# Mutating a minibinder against Planctomicrobium piriforme FliS

The target was the protein FliS from Planctomicrobium piriforme, possibly a single domain of it. Proteins of the FliS family are best known as chaperones for flagellin.

Target sequence: MIGLNLLRAKARDMHPHLAYRRSAQSAWTRIDMLLAIYNAAIESMDSGIDLLNRHDSQAYPSAQLRTSQLLLLLLDGIDPDSAEVSARIRDLCIFCFSQISTPSIENWTNAREVLATLRDGFEAIRAEGVRLEAEGVIPQLSMSASHTVLHA

The binding site was mostly helical, with adjoining loops, and combined hydrophobic patches with charged residues. The starting design was a 63-residue minibinder that met this surface with three helices and several loop residues.

Starting binder sequence: MKLSSKSLEFLEKAKKIFGKAKEGEENLPPEEKKIVKKLKEELILALLLFPPPEETAEEVVFN

In silico complex, binder last:
């Protein structure tokens, strides 16, 4: 009764943020995606610290889980054998992961300070990262068929 | 649990240098500008090697 094209159109109408996220994702530079991950992790750490200050033991596990997922995403993007700096960043992210495994404001603050330091470093090279990607020195984030949507 | 001496040294250098640079990199002494340049070159190399899965990154960041 309902055609496949009609079903797809209804799904698209019900989830407009999905279409927006795909378009935004195809416009992402590598540096902006990396900064978005760092910023999301720091925001999640700030949320966890606030929950620990309020003694909200019911909400804390969700903040810990999200922070862990974001740290694992950063770790998944690192090849520690490719450069000395990559090994340093990997070790720092593992340290952050271990710190947020304890419901301790001090430990979570330590993790936050580490990530904020790394974020500040990547922010300082943002313009260079964007330029190098535009010049083809750094590969674009996605080489899929949709990666050229913004240019077309 | 414990950071290696190399990683602790890197972190302390990055904290000092990028903390100062936030107030204006052009205002740093020439010696510190040289350290900032070197650290930036290292971070550019790390960026080149950063290839997160496109689908997973979007799901985690925006959820």
């Amino acid at each position: 009764m309902i055609g496949l094209n009609l079903l797809r159109a209804k799904a698209r109408d019900m989830h407009p943020h999905l279409a927006y996220r795909r378009s935004a994702q195809s416009a992402w530079t590598r540096i902006d995606m990396l900064l978005a991950i760092y910023n999301a992790a720091i925001e999640s750490m700030d949320s966890g610290i606030d929950l620990l200050n309020r003694h909200d033991s019911q909400a804390y596990p969700s903040a810990q889980l999200r922070t862990s997922q974001l740290l694992l995403l950063l770790l998944d993007g690192i090849d520690p054998d490719s450069a000395e700096v990559s090994a340093r960043i990997r070790d720092l992210c593992i340290f952050c992961f271990s710190q947020i495994s304890t419901p301790s404001i001090e430990n979570w603050t330590n993790a936050r300070e580490v990530l904020a330091t790394l974020r500040d470093g990547f922010e300082a090279i943002r313009a260079e990262g964007v330029r190098l990607e535009a010049e083809g020195v750094i590969p674009q984030l996605s080489m899929s068929a949709s990666h050229t949507v913004l240019h077309a | 649990m414990k950071l290696s001496s190399k990683s602790l040294e890197f972190l302390e250098k990055a904290k000092k240098i990028f903390g100062k640079a936030k107030e204006g990199e052009e205002n740093l002494p020439p010696e510190e500008k040289k350290i900032v340049k070197k650290l930036k070159e290292e971070l550019i190399l790390a960026l080149l090697l950063f290839p997160p899965p496109e689908e997973t990154a979007e799901e985690v960041v925006f959820n």

All structures and outcomes here were computed rather than measured, so every statement about binding is a prediction from a modeled interface. Each variant carried one binder mutation and was compared with the current lead, the best design up to that point.

## P52D

P52D was predicted to stabilize the complex. Binder Pro52, in the loop after helix 2, had packed against target Leu141. Aspartate kept that contact and added a salt bridge to target Arg30 and a hydrogen bond to the backbone of target Ser142. These polar interactions, which a proline side chain cannot make, probably outweighed the loss of packing between binder Phe50 and target Gly77. The variant became the current lead, and Asp52 was carried forward.

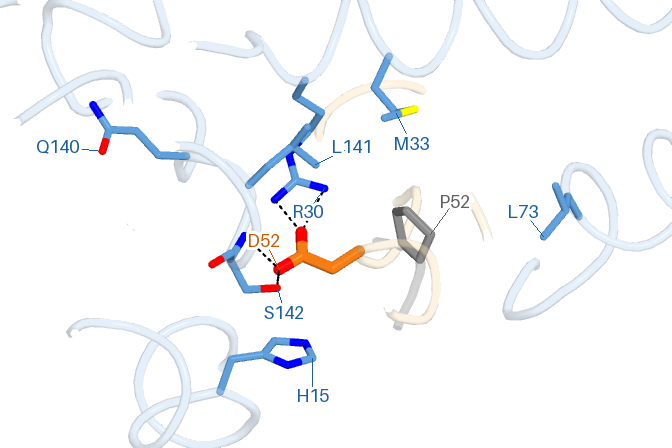
The P52D site with target Arg30, Leu141 and Ser142, showing the old side chain in gray, the new one in orange and target residues in blue. Throughout, dashed lines are the polar contacts of just the one model drawn; the description keeps to bonds found in a majority of the models.

## L47E

With L47E, the predicted stability of the complex fell sharply. Binder Leu47, in helix 2, had rested against target Arg30, Ile31 and Ile138. The pose shifted, placing glutamate among target Leu34, Ile78, Ile89 and Phe122, and binder Ala46 and Asp52 each lost packing. Surrounding a carboxylate with hydrophobic groups strips away its water without supplying a partner, a likely cost that new contacts from binder Pro51 and Pro53 did not repay. Leucine stayed.

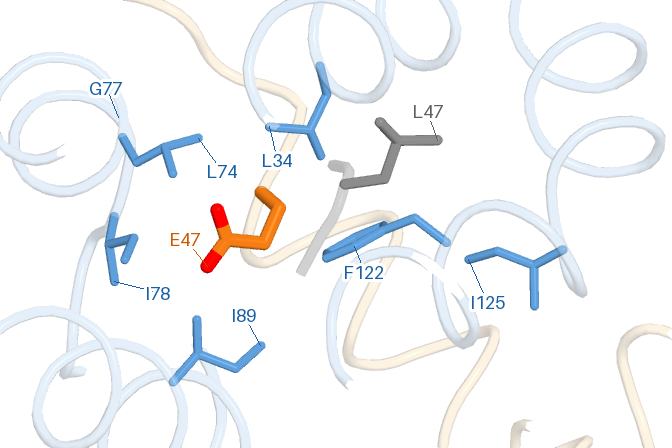
L47E shown with target Leu34, Ile78, Ile89 and Phe122.

## K6W

K6W was predicted to destabilize the complex strongly. In binder helix 1, both the original lysine and the tryptophan packed against target Arg88, so the larger ring found no additional partner. Farther away, binder Asp52 lost its packing with target Leu141. These small contact changes did not explain so large a penalty, and the current lead kept Lys6.

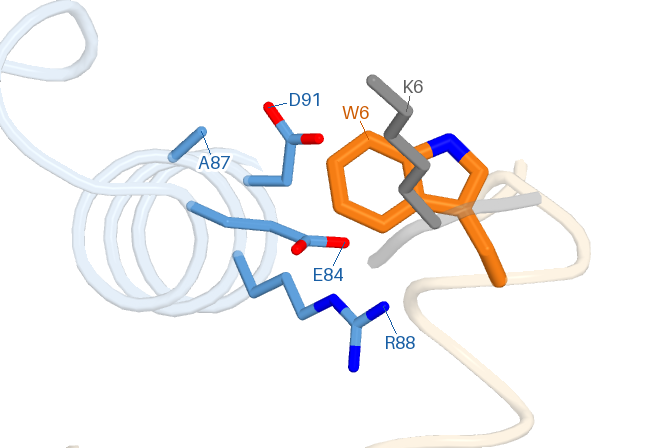
K6W shown with target Glu84, Ala87, Arg88 and Asp91.

## S4R

The predicted stability was essentially unchanged by S4R. Binder Ser4, in the N-terminal loop, had only grazed target Asp91. Arginine might have paired with that acid, but it made no lasting contact with the target, and binder Lys40 lost its packing with target Ala124. A nearby opposite charge evidently did not guarantee a salt bridge. The mutation was not kept.

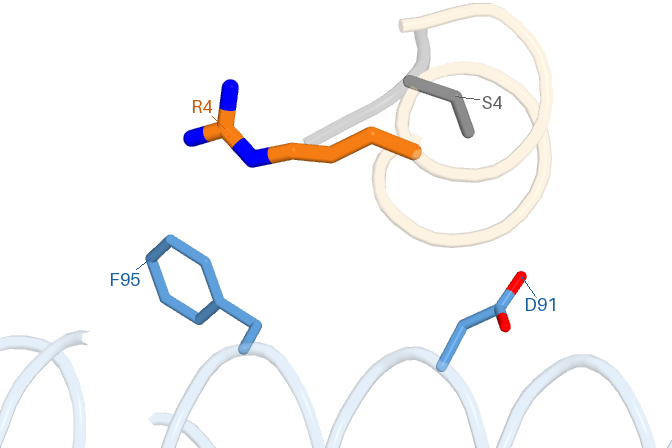
S4R shown with target Asp91 and Phe95.

## L49R

L49R was predicted to destabilize the complex. Binder Leu49, at the end of helix 2, had packed against target Ser82, whereas arginine reached target Asp79 and formed a salt bridge. The pose also shifted, separating binder Ala46, Asp52 and Ala57 from target Phe122, Leu141 and Leu73, respectively. The new ion pair seemed to be worth less than the packing given up, and the current lead remained in place.

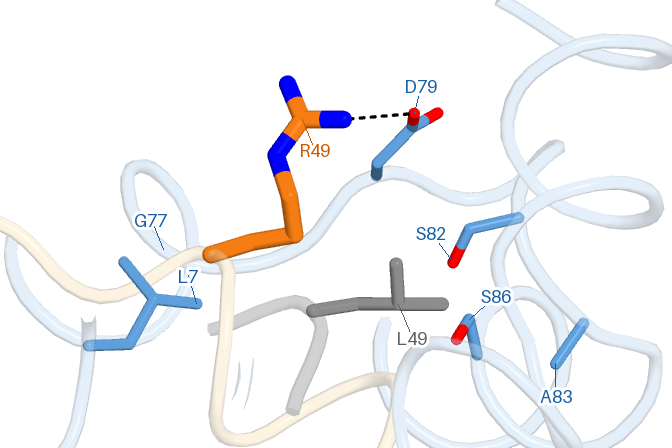
L49R shown with target Asp79, Ser82, Ala83 and Ser86.

## L3N

A large predicted destabilization followed L3N. In the current lead, Leu3 of the binder's N-terminal loop lay against target Asp91, Leu92 and Phe95. Asparagine held no steady contact there, probably because its short polar side chain suited this largely hydrophobic patch poorly. Binder Ser7 and Phe50 gained packing, while Lys40 and Ala46 lost some. The variant was set aside.

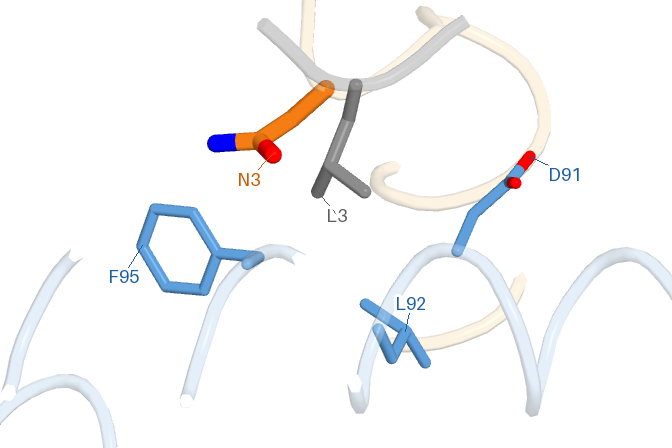
L3N shown with target Asp91, Leu92 and Phe95.

## K22Q

K22Q left the complex about as stable as before in the prediction. Binder Lys22, in helix 1, had packed against target Asp120 and formed a salt bridge with it. Glutamine made a hydrogen bond to the same residue instead. A neutral donor apparently served about as well as a positive charge here, but with no gain, lysine was retained.

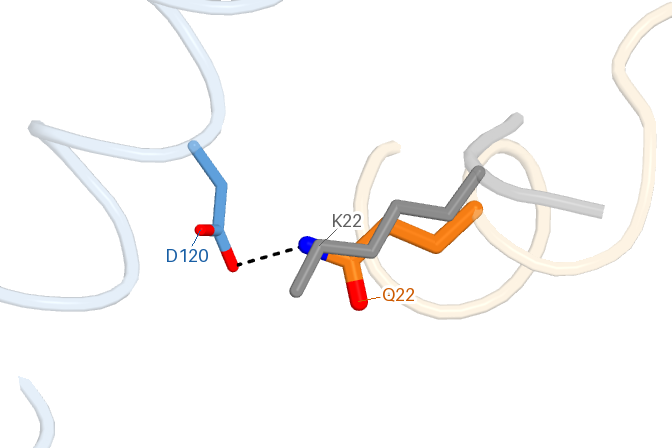
K22Q shown with target Asp120.

## E54R

Introducing E54R was predicted to destabilize the complex. Binder Glu54, in the loop before helix 3, had sat near the like charge of target Asp76, so reversing its charge could have relieved a repulsion. Arginine, however, found no steady partner. Binder Asp52 also lost its salt bridge to target Arg30, and binder Met1 and Lys40 lost packing. Disturbing the neighboring salt bridge may have cost more than the reversal offered. Glu54 stayed.

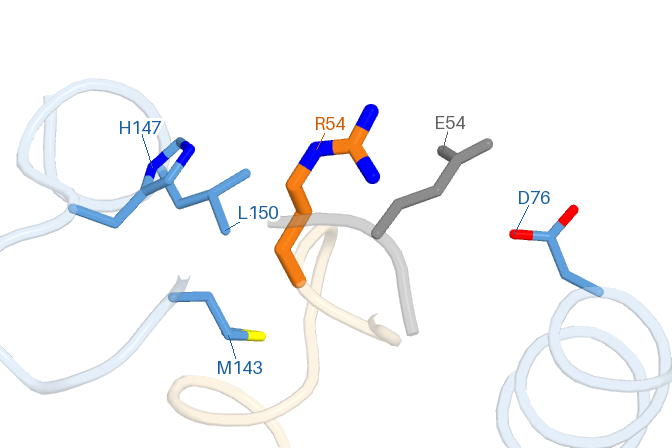
E54R shown with target Asp76, Met143, His147 and Leu150.

## L3T

L3T was predicted to make the complex much less stable. Threonine in the binder's N-terminal loop still touched target Phe95, but gave up leucine's contacts with target Asp91 and Leu92. As with asparagine, binder Ser7 picked up packing on target Leu92, and binder Phe50 on target Gly77. Neither appeared to replace the reach and hydrophobic surface of leucine, which remained in the current lead.

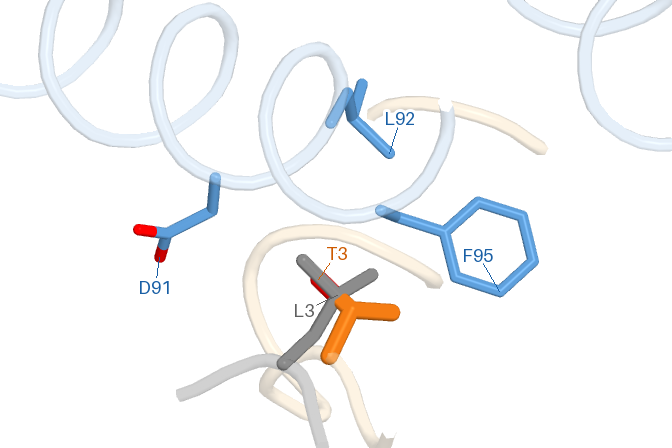
L3T shown with target Asp91, Leu92 and Phe95.

## L49N

For L49N, no appreciable change in stability was predicted. Asparagine at the end of binder helix 2 preserved leucine's packing against target Ser82 and added a hydrogen bond to it. Together with L49R, this suggested that the position could accept a polar side chain as long as the surrounding interface stayed in place. The hydrogen bond brought no clear benefit, and the mutation was not adopted.

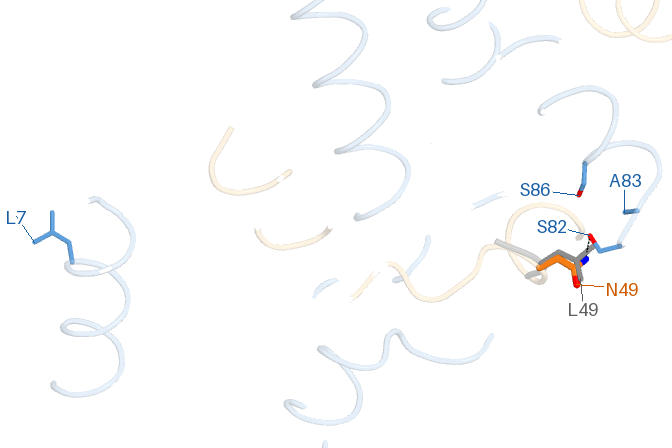
L49N shown with target Ser82, Ala83 and Ser86.

## I44E

I44E was predicted to be roughly neutral for the complex. Binder Ile44, in helix 2, had packed against target Ile125, Glu128 and Leu132. Glutamate maintained the contacts with Ile125 and Leu132, although its charge lay near that of Glu128. Its methylene groups may have supplied enough packing while the carboxylate stayed within reach of water. The current lead kept isoleucine.

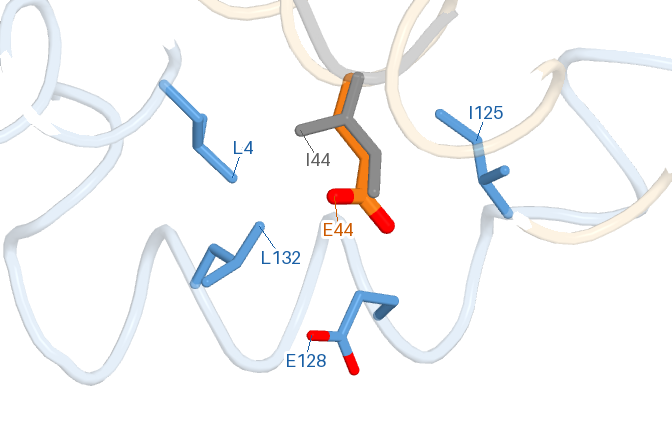
I44E shown with target Ile125, Glu128 and Leu132.

## L43S

L43S was predicted to destabilize the complex severely. Binder Leu43, in helix 2, had packed against target Gly121 and Phe122. Glycine's lack of a side chain leaves room on a helix surface for a partner to fill, and serine was probably too small and polar to do so. The variant had no reliable modeled pose, so its contacts could not confirm this. It was dropped.

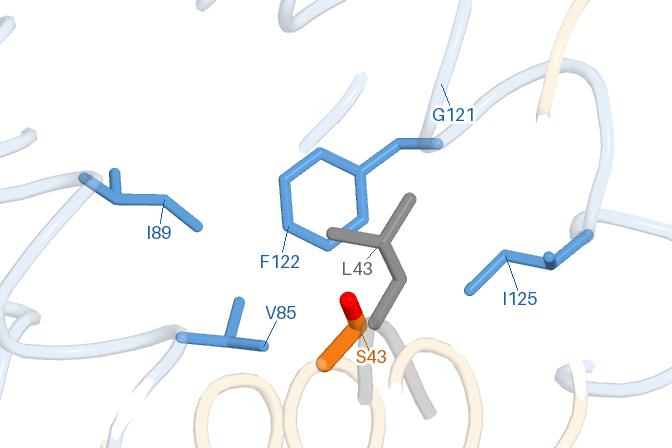
L43S shown with target Val85, Ile89, Gly121, Phe122 and Ile125.

## L43K

The prediction for L43K was also a large destabilization. Lysine had the length to replace binder Leu43 against target Gly121 and Phe122, but would have brought a charge to a nonpolar surface. That mismatch remained only a plausible explanation, since the binder again could not be placed with confidence. Leucine was retained.

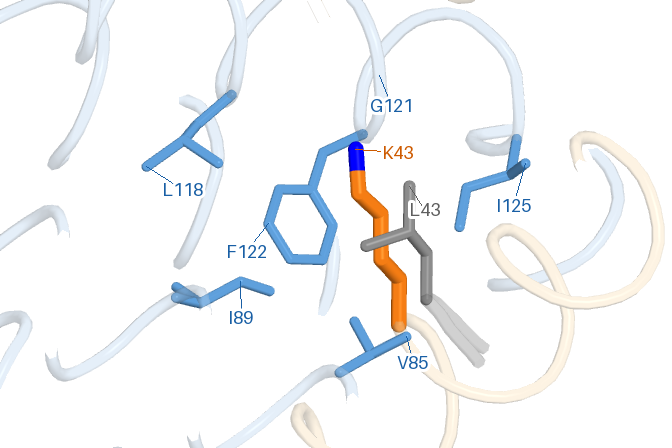
L43K shown with target Ile89, Leu118, Gly121, Phe122 and Ile125.

## A46L

A46L was predicted to destabilize the complex substantially. Binder Ala46, in helix 2, had touched target Phe122, and leucine extended this packing to target Ser86 and Ile89. Binder Phe10 and Phe50 gained contacts too, but the pose shifted and binder Val61 lost its backbone hydrogen bond to target Arg66. The extra bulk may have wedged the binder out of its preferred position, so that more contacts made a poorer fit. Alanine stayed.

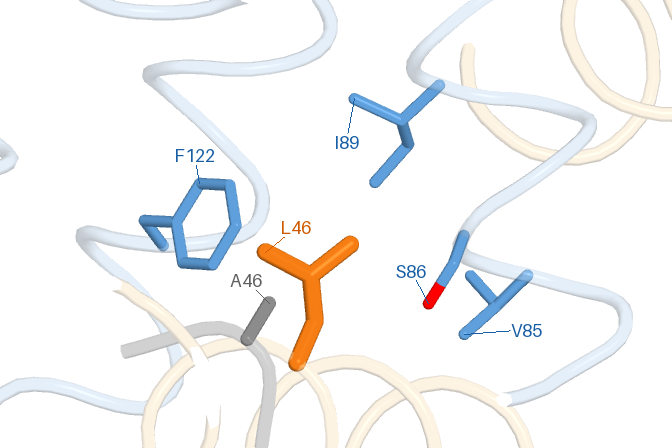
A46L shown with target Val85, Ser86, Ile89 and Phe122.

## D52S

D52S lowered the predicted stability of the complex. Serine in this binder loop lost aspartate's salt bridge to target Arg30, its packing on target Leu141 and its hydrogen bond to the target Ser142 backbone, and merely brushed target Asp76. Binder Ala46 also lost contact with target Phe122. This supported the inference that aspartate's advantage came from its own interactions, beyond simply removing proline. Asp52 remained in the current lead.

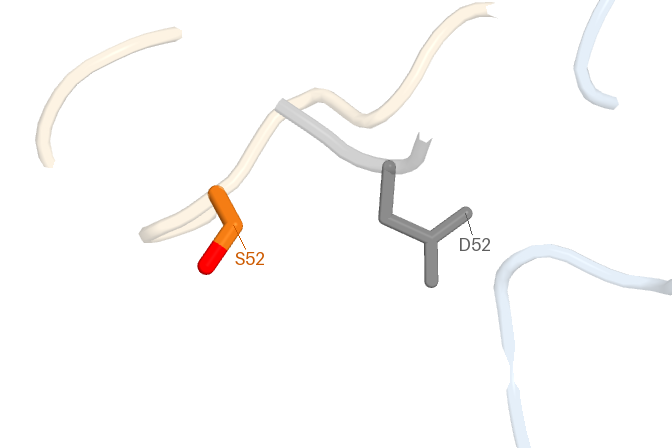
D52S with the previous binder superimposed on the new pose, where no target residue was close enough to be drawn.

## L43I

With L43I, the complex was predicted to be far less stable. Isoleucine matches leucine in size and is similarly hydrophobic, but branches closer to the backbone. Like serine and lysine at this helix 2 position, it gave no trustworthy pose. Hydrophobicity alone therefore seemed insufficient, and the binder may have needed leucine's particular shape against target Gly121 and Phe122. The variant was not taken forward.

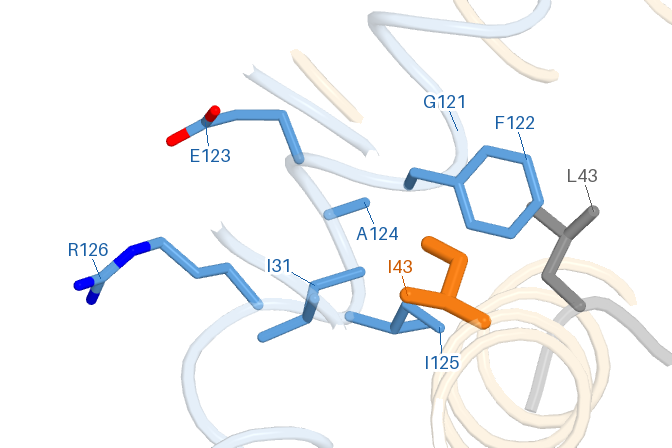
The L43I variant superimposed on the earlier design's pose, with target Gly121, Phe122, Ala124 and Ile125.

## L3R

L3R was predicted to destabilize the complex, though less than L3N or L3T. Arginine in the binder's N-terminal loop packed against target Phe95 but lost leucine's contacts with target Asp91 and Leu92. The pose shifted, with binder Met1 leaving target Ile94 and binder Phe50 meeting target Gly77. Arginine's long side chain may have partly stood in for leucine, but none of the replacements reached target Leu92. Leu3 was kept.

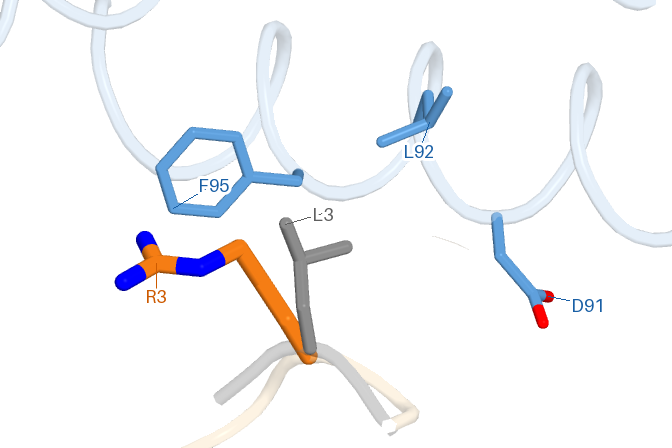
L3R shown with target Asp91, Leu92 and Phe95.

## L11I

L11I was predicted to stabilize the complex. Binder Leu11, in helix 1, had packed against target Leu92, Val114 and Thr117. Isoleucine preserved these contacts and added target Leu118, while binder Lys15 lost its packing on target Thr117. The different branching probably fitted this hydrophobic patch more closely, although the same exchange had been costly at binder position 43. This variant became the current lead.

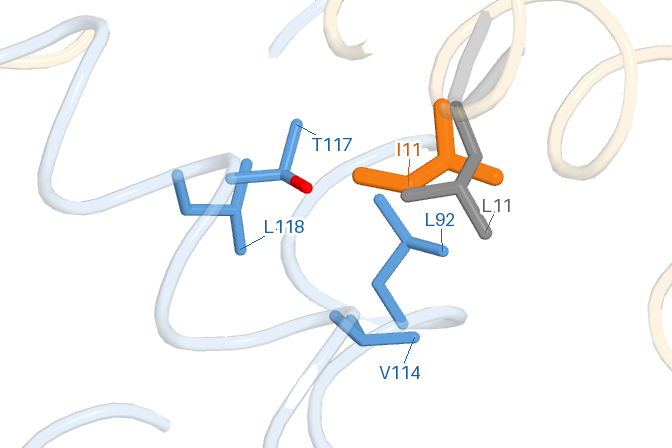
L11I shown with target Leu92, Val114, Thr117 and Leu118.

## The final design

The best design overall combined P52D and L11I. It was predicted to form a much more stable complex than the starting binder, with a confidently modeled interface.

Final binder sequence: MKLSSKSLEFIEKAKKIFGKAKEGEENLPPEEKKIVKKLKEELILALLLFPDPEETAEEVVFN

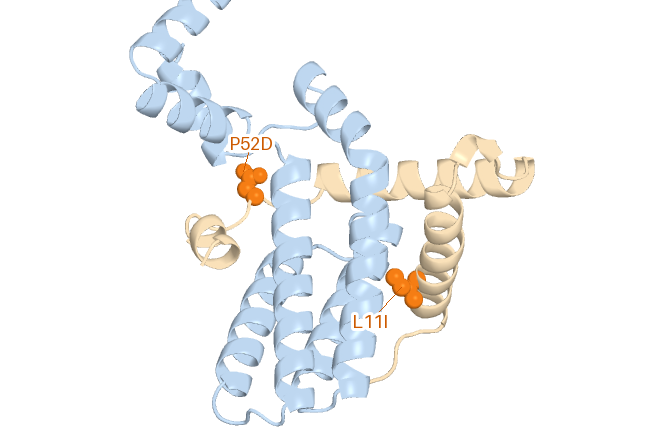
The whole final complex, with the target in pale blue, the binder in pale orange and the side chains at binder positions 11 and 52 as orange spheres.

## What the predictions favor for this target

The predictions favored closely fitted hydrophobic side chains at the binder's main anchors: Leu3 against target Leu92 and Phe95, Ile11 against target Leu92, Val114 and Leu118, Leu43 against target Gly121 and Phe122, and Leu47 against target Ile31 and Ile138. Binder position 46 did better with small alanine than with leucine. At position 52, they favored aspartate, able to engage both target Arg30 and the Ser142 backbone.

Binder positions 4, 22, 44 and 49 each tolerated a polar or charged replacement without predicted gain. Lys6 was preferred to tryptophan, for reasons that remained unclear. The changes to avoid were polar or charged groups at the hydrophobic anchors, altered branching at position 43, extra bulk at position 46, and arginine at position 49 or 54, where it came with the loss of existing contacts.